# Editing a nanobody against a Bacillus DUF1653 protein

The target is a DUF1653 domain-containing protein from Bacillus: MNKVNLKMQEAVLHLNKYDSSSKSAQDAQKLLNALKDTYDVVGFQFRHYKGGLYKVIGEAIHTETEEKLVIYEDHDGVLWARPKEMFFGKVIIDGKEIKRFTKID

The starting nanobody, numbered sequentially like the target: QVQLQESGGGLVQPGGSLRLSCAASGRTFSHYEMGWFRQAPGKGREFVASIAANGVYTDYTDSVKGRFTISRDNAKNTMYLQMNNLKPEDTATYYCARGGDDDSSRDESFVTHWGQGTQVTVSS

Structure prediction before any mutation:
């Protein structure tokens, strides 16, 4: 777990100690939960089933299709985008389902 | 920058064999899908074969299946195309290509780097 994720968790715990029922604390928890979904993916390496290694740098929303996209970087620093459902989805190889990308670490 | 250099082309009789090589510069060769495209005179460039970064998954256009074998040696930063039972219709300039992301190997619009090409001529 990286230092940023730990500091975010500490901040939410701190807010909850003051007043967990307050609207400000509830709004902060909703924001943290949305950011945690990103932090559990962003900054980590993923291996494509064909062997390529990529680092997820963020998520985006496609303006025309409204699909969520995973933004990832190859070793040359080129940025790629793939629908999140496909990035975390499976492919069928020789009749077996395997993950398209597998998290490393 | 990645640079790709093909070699091994030449003149060969029908039924003969050639082995093409593509040497890649840089330290990231093993992270990318690689492929071969070819262009006959007066025609567009077409997909021939591809090989995944890990070497496990290969793909071939129908007209070369069973005759061509793509391979790679990641320790040498080199990709190969073994061409057997060559036919006059295989005559073309053959290009080494580095693909984009791993799922887009057949479409030349997603090729990020090209070699300069090597000529293969199959003629009596």
């Amino acid at each position: 777990m990286n230092k940023v994720n730990l500091k975010m968790q500490e901040a939410v715990l701190h807010l909850n100690k003051y007043d967990s029922s307050s609207k400000s604390a509830q709004d902060a928890q909703k924001l943290l939960n949305a950011l945690k979904d990103t932090y559990d993916v962003v900054g980590f390496q993923f291996r494509h089933y064909k062997g390529g290694l990529y680092k997820v740098i963020g998520e985006a929303i496609h303006t025309e299709t409204e699909e969520k996209l995973v933004i990832y970087e190859d070793h040359d620093g080129v940025l790629w985008a793939r629908p999140k459902e496909m990035f975390f989805g499976k492919v069928i190889i020789d009749g077996k389902e395997i993950k398209r990308f597998t998290k490393i670490d | 920058q990645v640079q790709l250099q093909e070699s091994g082309g030449g003149l060969v009789q029908p039924g003969g064999s050639l082995r093409l090589s593509c040497a890649a510069s840089g330290r990231t060769f093993s992270h990318y899908e690689m492929g071969w495209f070819r262009q006959a005179p007066g025609k567009g460039r077409e997909f021939v074969a591809s090989i995944a970064a890990n070497g496990v998954y290969t793909d071939y256009t129908d007209s070369v299946k069973g005759r061509f074998t793509i391979s790679r040696d990641n320790a040498k930063n080199t990709m190969y195309l073994q061409m057997n039972n060559l036919k006059p219709e295989d005559t073309a300039t053959y290009y080494c290509a580095r693909g984009g992301d791993d799922d887009s190997s057949r479409d030349e619009s997603f090729v990020t780097h090209w070699g300069q090409g090597t000529q293969v001529t199959v003629s009596s």

Every structure here is a computed model, and every binding outcome is a prediction drawn from those models, not a measurement.

## Across the binder's CDR loops

The first candidate changes Asp102 to Glu in CDR3. The starting design has no reliable docked position, so Asp102 has no known partners. With this edit, predicted binding holds steady. The longer acid leaves the placement just as uncertain, and the start remains the running best.

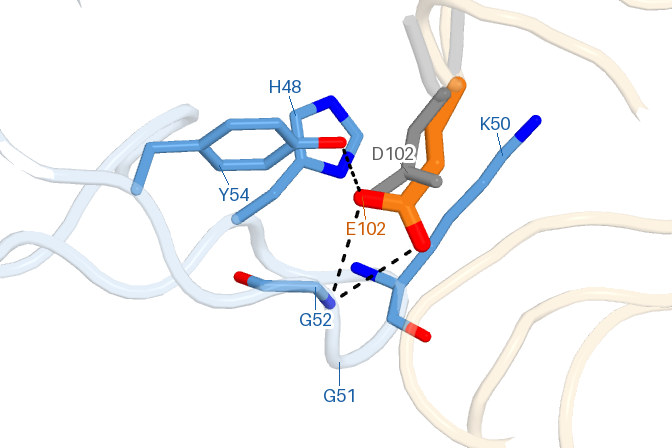
Asp102 to Glu near the target's His48, Lys50 and Tyr54, with the old side chain gray, the new one orange and target residues blue. Here and below, any dashes link polar atoms that lie close in one sampled model; the text follows the consensus of the predictions, so the two can differ.

Next come Glu33 to Thr in CDR1 and Ala53 to Ser in CDR2, neither with contacts we can trust. Should the pair be adopted, the target is expected to be held about equally tightly. The model still cannot place the binder, and both edits are set aside.

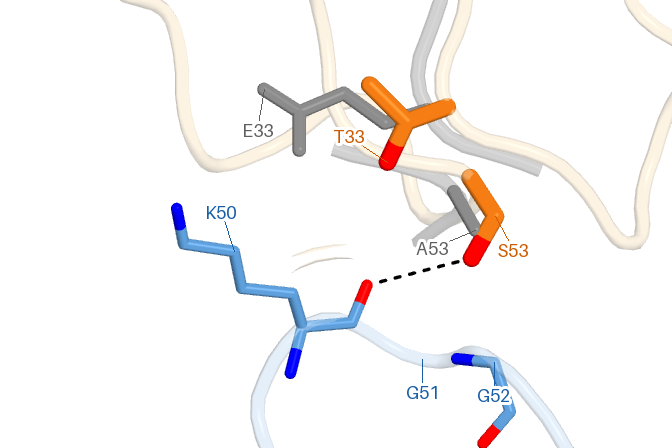
Glu33 to Thr and Ala53 to Ser, with the target's Lys50, Gly51 and Gly52.

Tyr57 to Thr swaps a CDR2 ring, its partners also unknown, for a small polar group. Relative to the running best, predicted binding deteriorates. The ring may be useful, though there are no dependable contacts to say why.

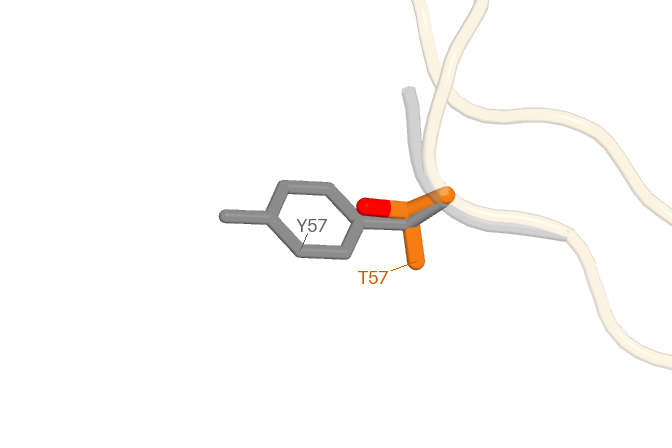
Tyr57 to Thr, with the old binder laid onto the new pose and no target residue close enough to draw.

His31 to Met puts a flexible, nonpolar chain at another CDR1 position with no established contacts. Think of it as a predicted upgrade to binding. The complex now takes a credible shape, with Met31 resting against the target's His75, whose ring plausibly suits a pliable, greasy neighbor. This candidate becomes the running best.

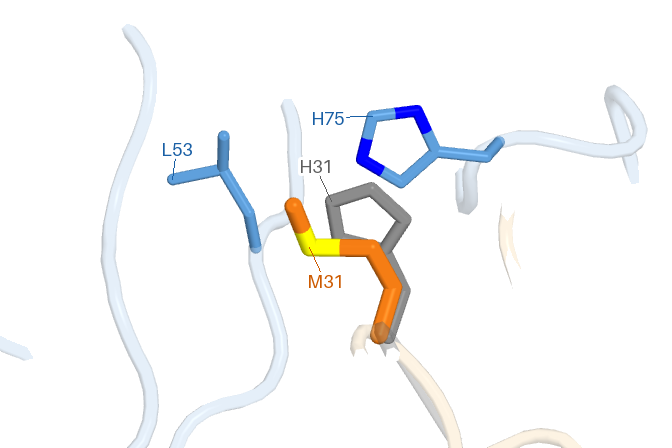
His31 to Met, with the target's Leu53 and His75.

## The binder's tyrosines and CDR3

In this complex, the binder's Tyr57 lies against the target's Tyr49, Lys50 and Ile93. The next candidate changes Tyr57 to Leu. With leucine, modeled binding weakens. The docking becomes uncertain again, suggesting that a hydrophobic side chain alone cannot replace the flat ring.

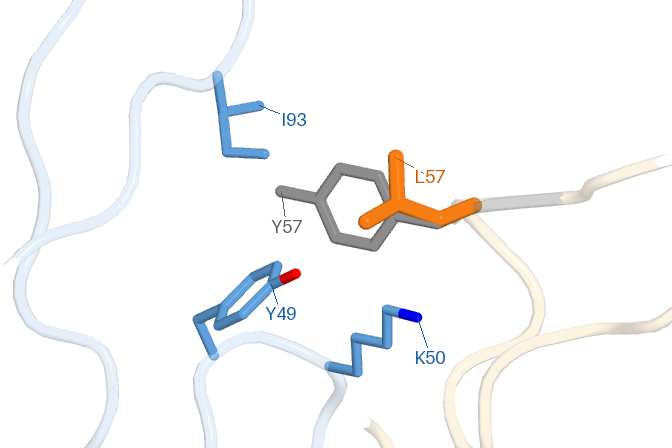
Tyr57 to Leu, with the target's Tyr49, Lys50 and Ile93.

Arg98 to Lys and Asp103 to Leu arrive together in CDR3. Arg98 forms a salt bridge with the target's Asp76. Asp103 pairs with the target's Arg82 and Arg100 and hydrogen-bonds to its His48. Should both edits be adopted, the predicted hold on the target will be weaker. No dependable pose survives. Stripping an acid from beside arginines is a likely cost, but the lysine could share the blame.

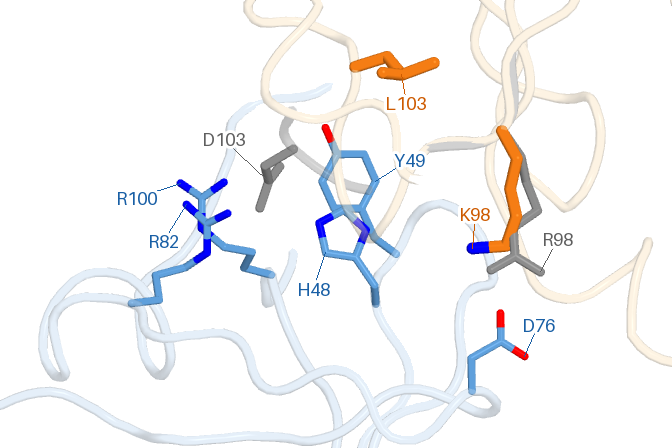
Arg98 to Lys and Asp103 to Leu, laid onto the earlier design's pose, with the target's His48, Asp76, Arg82 and Arg100.

Tyr32 to Phe removes a hydroxyl in CDR1. The tyrosine sits against the target's Asp74 and His75 and hydrogen-bonds to the backbone of its His75 and Asp76. Against the running best, predicted binding is about unchanged. Phenylalanine touches the same stretch without those bonds, and the binder's Asp102 loses a backbone hydrogen bond to the target's Tyr54. The hydroxyl seems dispensable, but the tyrosine stays.

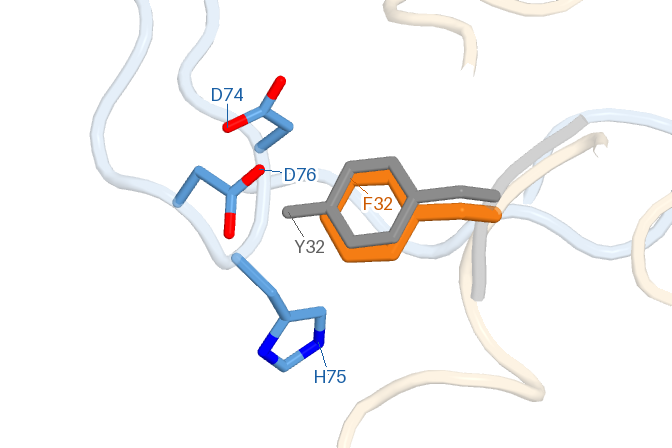
Tyr32 to Phe, with the target's Asp74, His75 and Asp76.

Tyr57 to Trp offers a larger ring to the same target patch of Tyr49, Lys50 and Ile93. Think of this as a downgrade to computed binding. The binder no longer docks convincingly. Since smaller replacements also fare worse, the patch probably favors tyrosine's particular shape, or its hydroxyl.

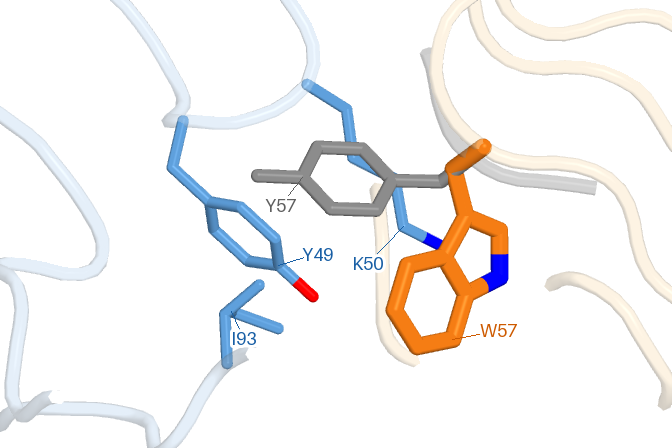
Tyr57 to Trp, with the target's Tyr49, Lys50 and Ile93.

The next candidate combines Tyr32 to Asn with Ala52 to Pro. Tyr32 lies along the target's Asp74 to Asp76 stretch, while Ala52, in CDR2, touches the target's Lys50. With both edits, predicted binding holds steady. Proline keeps that contact, but asparagine only grazes the target's Tyr54 and Asp74.

Elsewhere, the binder's Val2 reaches the target's Asp76, and its Arg98 gains a salt bridge to the target's Asp74. A backbone hydrogen bond to the target's Tyr54 shifts from the binder's Asp102 to Asp101. These adjustments may offset the missing ring. Neither edit is kept.

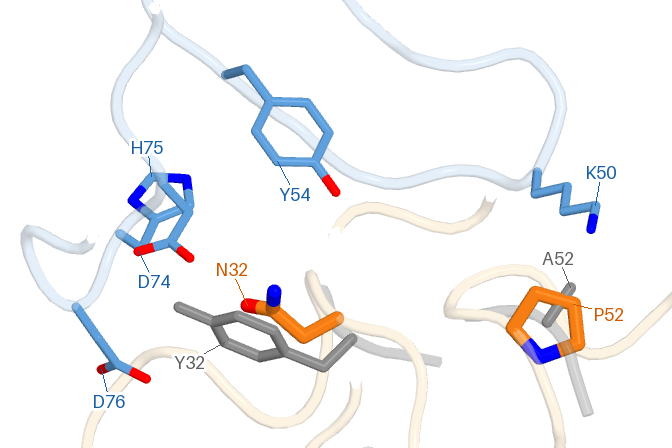
Tyr32 to Asn and Ala52 to Pro, with the target's Lys50, Tyr54, Asp74, His75 and Asp76.

Tyr57 to Gly comes paired with Gly100 to Ser. Tyr57 covers the target's Tyr49, Lys50 and Ile93, and the backbone of Gly100, in CDR3, hydrogen-bonds to the target's Tyr54. Should these be adopted, the target is expected to be held more weakly. The placement turns unreliable. Losing the ring could be explanation enough, so serine's own effect is unknown.

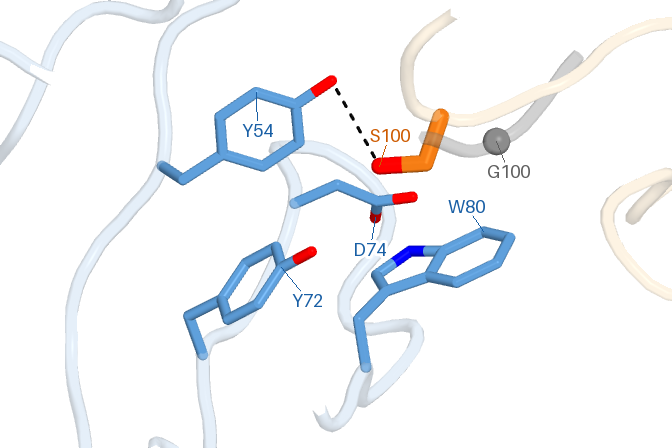
Gly100 to Ser, with the target's Tyr54, Tyr72, Asp74 and Trp80.

Asp103 to Glu lengthens the acid that meets the target's His48, Arg82 and Arg100. Relative to the running best, modeled binding stays about the same. Glutamate keeps the hydrogen bond to the target's His48 and the salt bridge to its Arg100, but merely touches its Arg82. This basic patch appears to accept either acid, and aspartate stays.

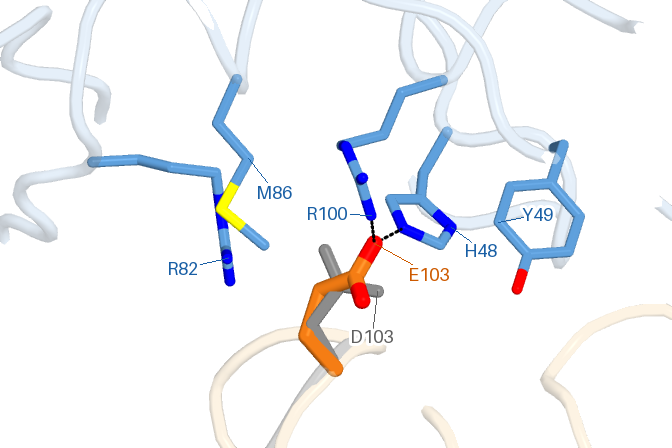
Asp103 to Glu, with the target's His48, Arg82, Met86 and Arg100.

## Around the target's Lys50 and Tyr54

Asn54 to Leu alters a CDR2 residue that nestles against the target's Lys50 and Gly51. Its side chain hydrogen-bonds to the backbone of the target's Tyr49 and Lys50, and its own backbone also bonds to that lysine's. Count this as a predicted downgrade to binding. No trustworthy pose remains, probably because leucine cannot supply the amide's hydrogen bonds.

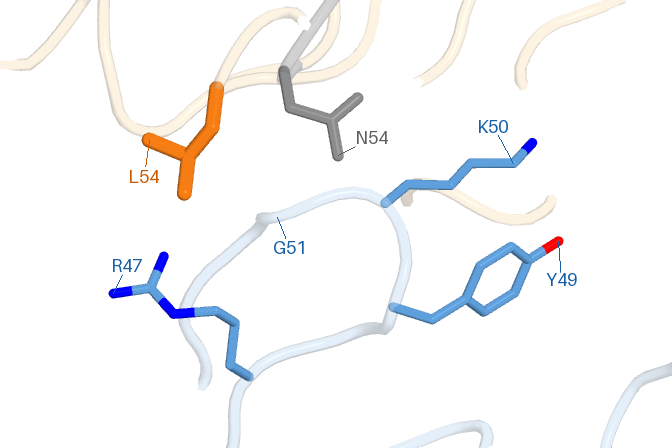
Asn54 to Leu, with the target's Arg47, Tyr49, Lys50 and Gly51.

Gly100 to Asp adds a charged side chain where the binder's backbone bonds to the target's Tyr54. With aspartate, predicted binding weakens. The model loses its firm placement. There may be little room here, or the loop may need a bend that glycine makes easily; either would fit the serine candidate too.

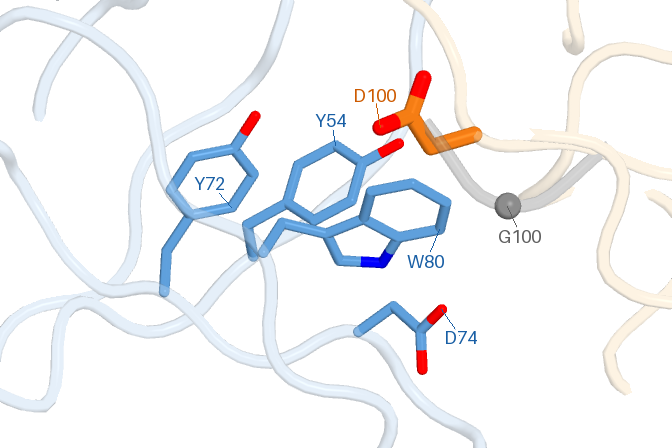
Gly100 to Asp, with the target's Tyr54, Tyr72, Asp74 and Trp80.

One position earlier, Gly99 to Ile enlarges a residue with no consistent target contact. Should it be adopted, the target is expected to be held more tightly. Isoleucine makes no lasting contact either, but other residues shift. The binder's Glu33 now presses against the target's Lys50, and its Asp103 against the target's Met86 and Arg100.

Meanwhile, the binder's Asp101 loses a hydrogen bond to the target's Tyr72, and its Asp102 loses bonds to the target's Gly52 and Tyr54. The contacts alone do not explain the gain, though a branched residue may steady CDR3. The running best now carries Met31 and Ile99.

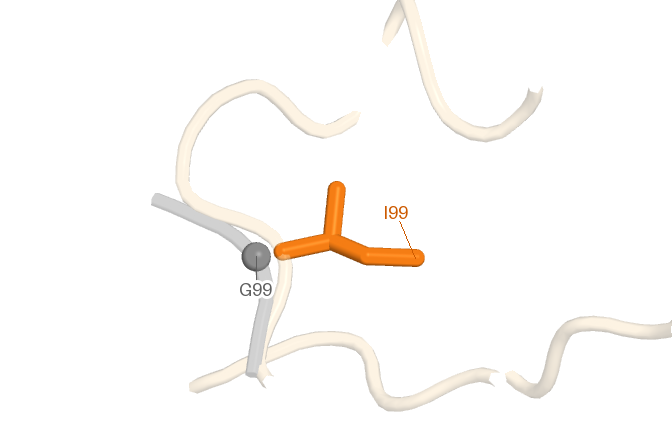
Gly99 to Ile, with no target residue close enough to draw.

Asn54 to Asp keeps the shape of the side chain that bonds to the backbone of the target's Tyr49 and Lys50, but makes it an acid. Against the running best, computed binding deteriorates sharply. The binder has no convincing position. Aspartate, like leucine, lacks a side-chain hydrogen bond donor, and its charge may also be unwelcome beside backbone carbonyls.

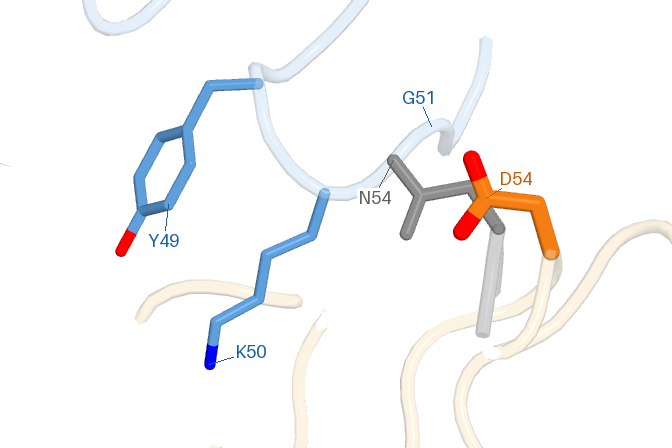
Asn54 to Asp, with the target's Tyr49, Lys50 and Gly51.

Ala52 to Phe enlarges the small binder residue touching the target's Lys50. Think of this as a downgrade to predicted binding. The ring also reaches the target's Tyr49, and CDR1 rearranges its hydrogen bonds, gaining links to the target's Gly52, Leu53 and His75 while losing the one to its Asp76. However, the binder's Asn54 loses bonds to the backbone of the target's Tyr49 and Lys50. Compact proline seemed tolerable here, so bulk probably pushes CDR2 out of register.

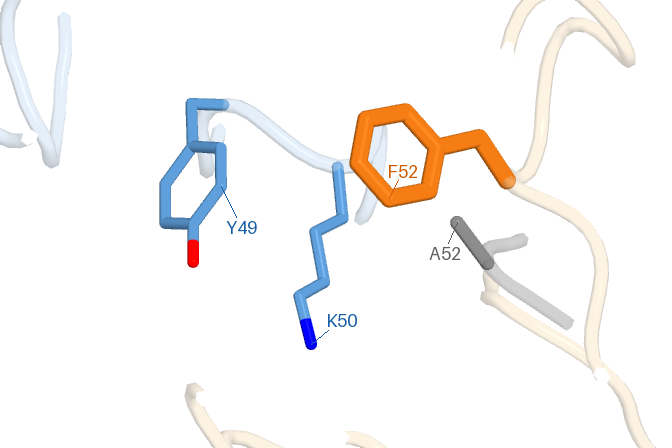
Ala52 to Phe, with the target's Tyr49 and Lys50.

Glu33 to Asp is combined with Asp102 to Pro. Glu33 forms a salt bridge with the target's Lys50. Asp102 touches the target's His48, hydrogen-bonds to its Tyr54, and bonds through its own backbone to that same lysine. With the pair, predicted binding improves greatly.

Asp33 keeps the salt bridge. Pro102 keeps the backbone bond and trades the hydrogen bond to the target's Tyr54 for packing across its His48, Lys50 and Tyr54. Proline may stiffen CDR3 while fitting against those rings, and the shorter acid may hold the lysine more snugly. Neither edit is tested alone, so the credit cannot be divided. Both are kept.

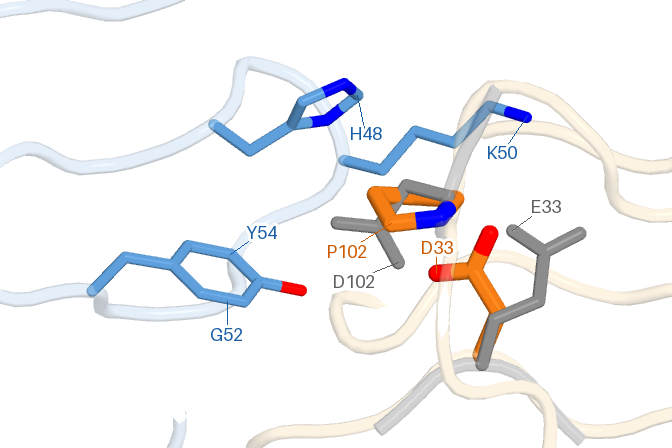
Glu33 to Asp and Asp102 to Pro, with the target's His48, Lys50, Gly52 and Tyr54.

## What the target wants

The best design overall carries Met31, Asp33, Ile99 and Pro102. It has a confidently modeled interface and is predicted to bind far better than the start.

Its sequence: QVQLQESGGGLVQPGGSLRLSCAASGRTFSMYDMGWFRQAPGKGREFVASIAANGVYTDYTDSVKGRFTISRDNAKNTMYLQMNNLKPEDTATYYCARIGDPDSSRDESFVTHWGQGTQVTVSS

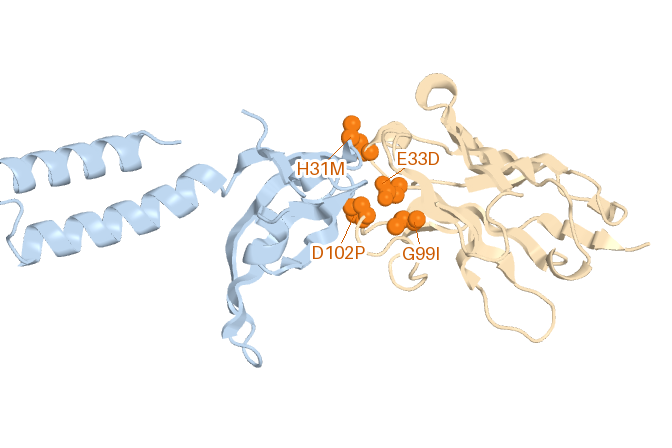
The whole final complex, with the target pale blue, the binder pale orange and side chains that differ from the start as orange spheres.

The predictions favor a binder that surrounds the target's Lys50. That means an acid at binder position 33, a compact residue at 52, asparagine at 54 to bond to the target's backbone, and tyrosine at 57 to cover the target's Tyr49 and Ile93. In CDR1, they favor methionine at 31 against the target's Leu53 and His75, while position 32 is more forgiving.

In CDR3, they favor isoleucine at 99, glycine at 100, proline at 102 (alongside Asp33) and either acid at 103, facing the target's arginines. The model also pairs the binder's Arg98 with the target's Asp76 and its Asp101 with the target's Arg82, and sets its Asp101 and Phe110 against the target's Trp80. None of those binder residues is edited alone.

The predictions argue against replacing the binder's Tyr57, adding bulk at 52 or putting an acid at 100. Above all, they discourage giving up the amide of Asn54, even for the near-identical shape of aspartate.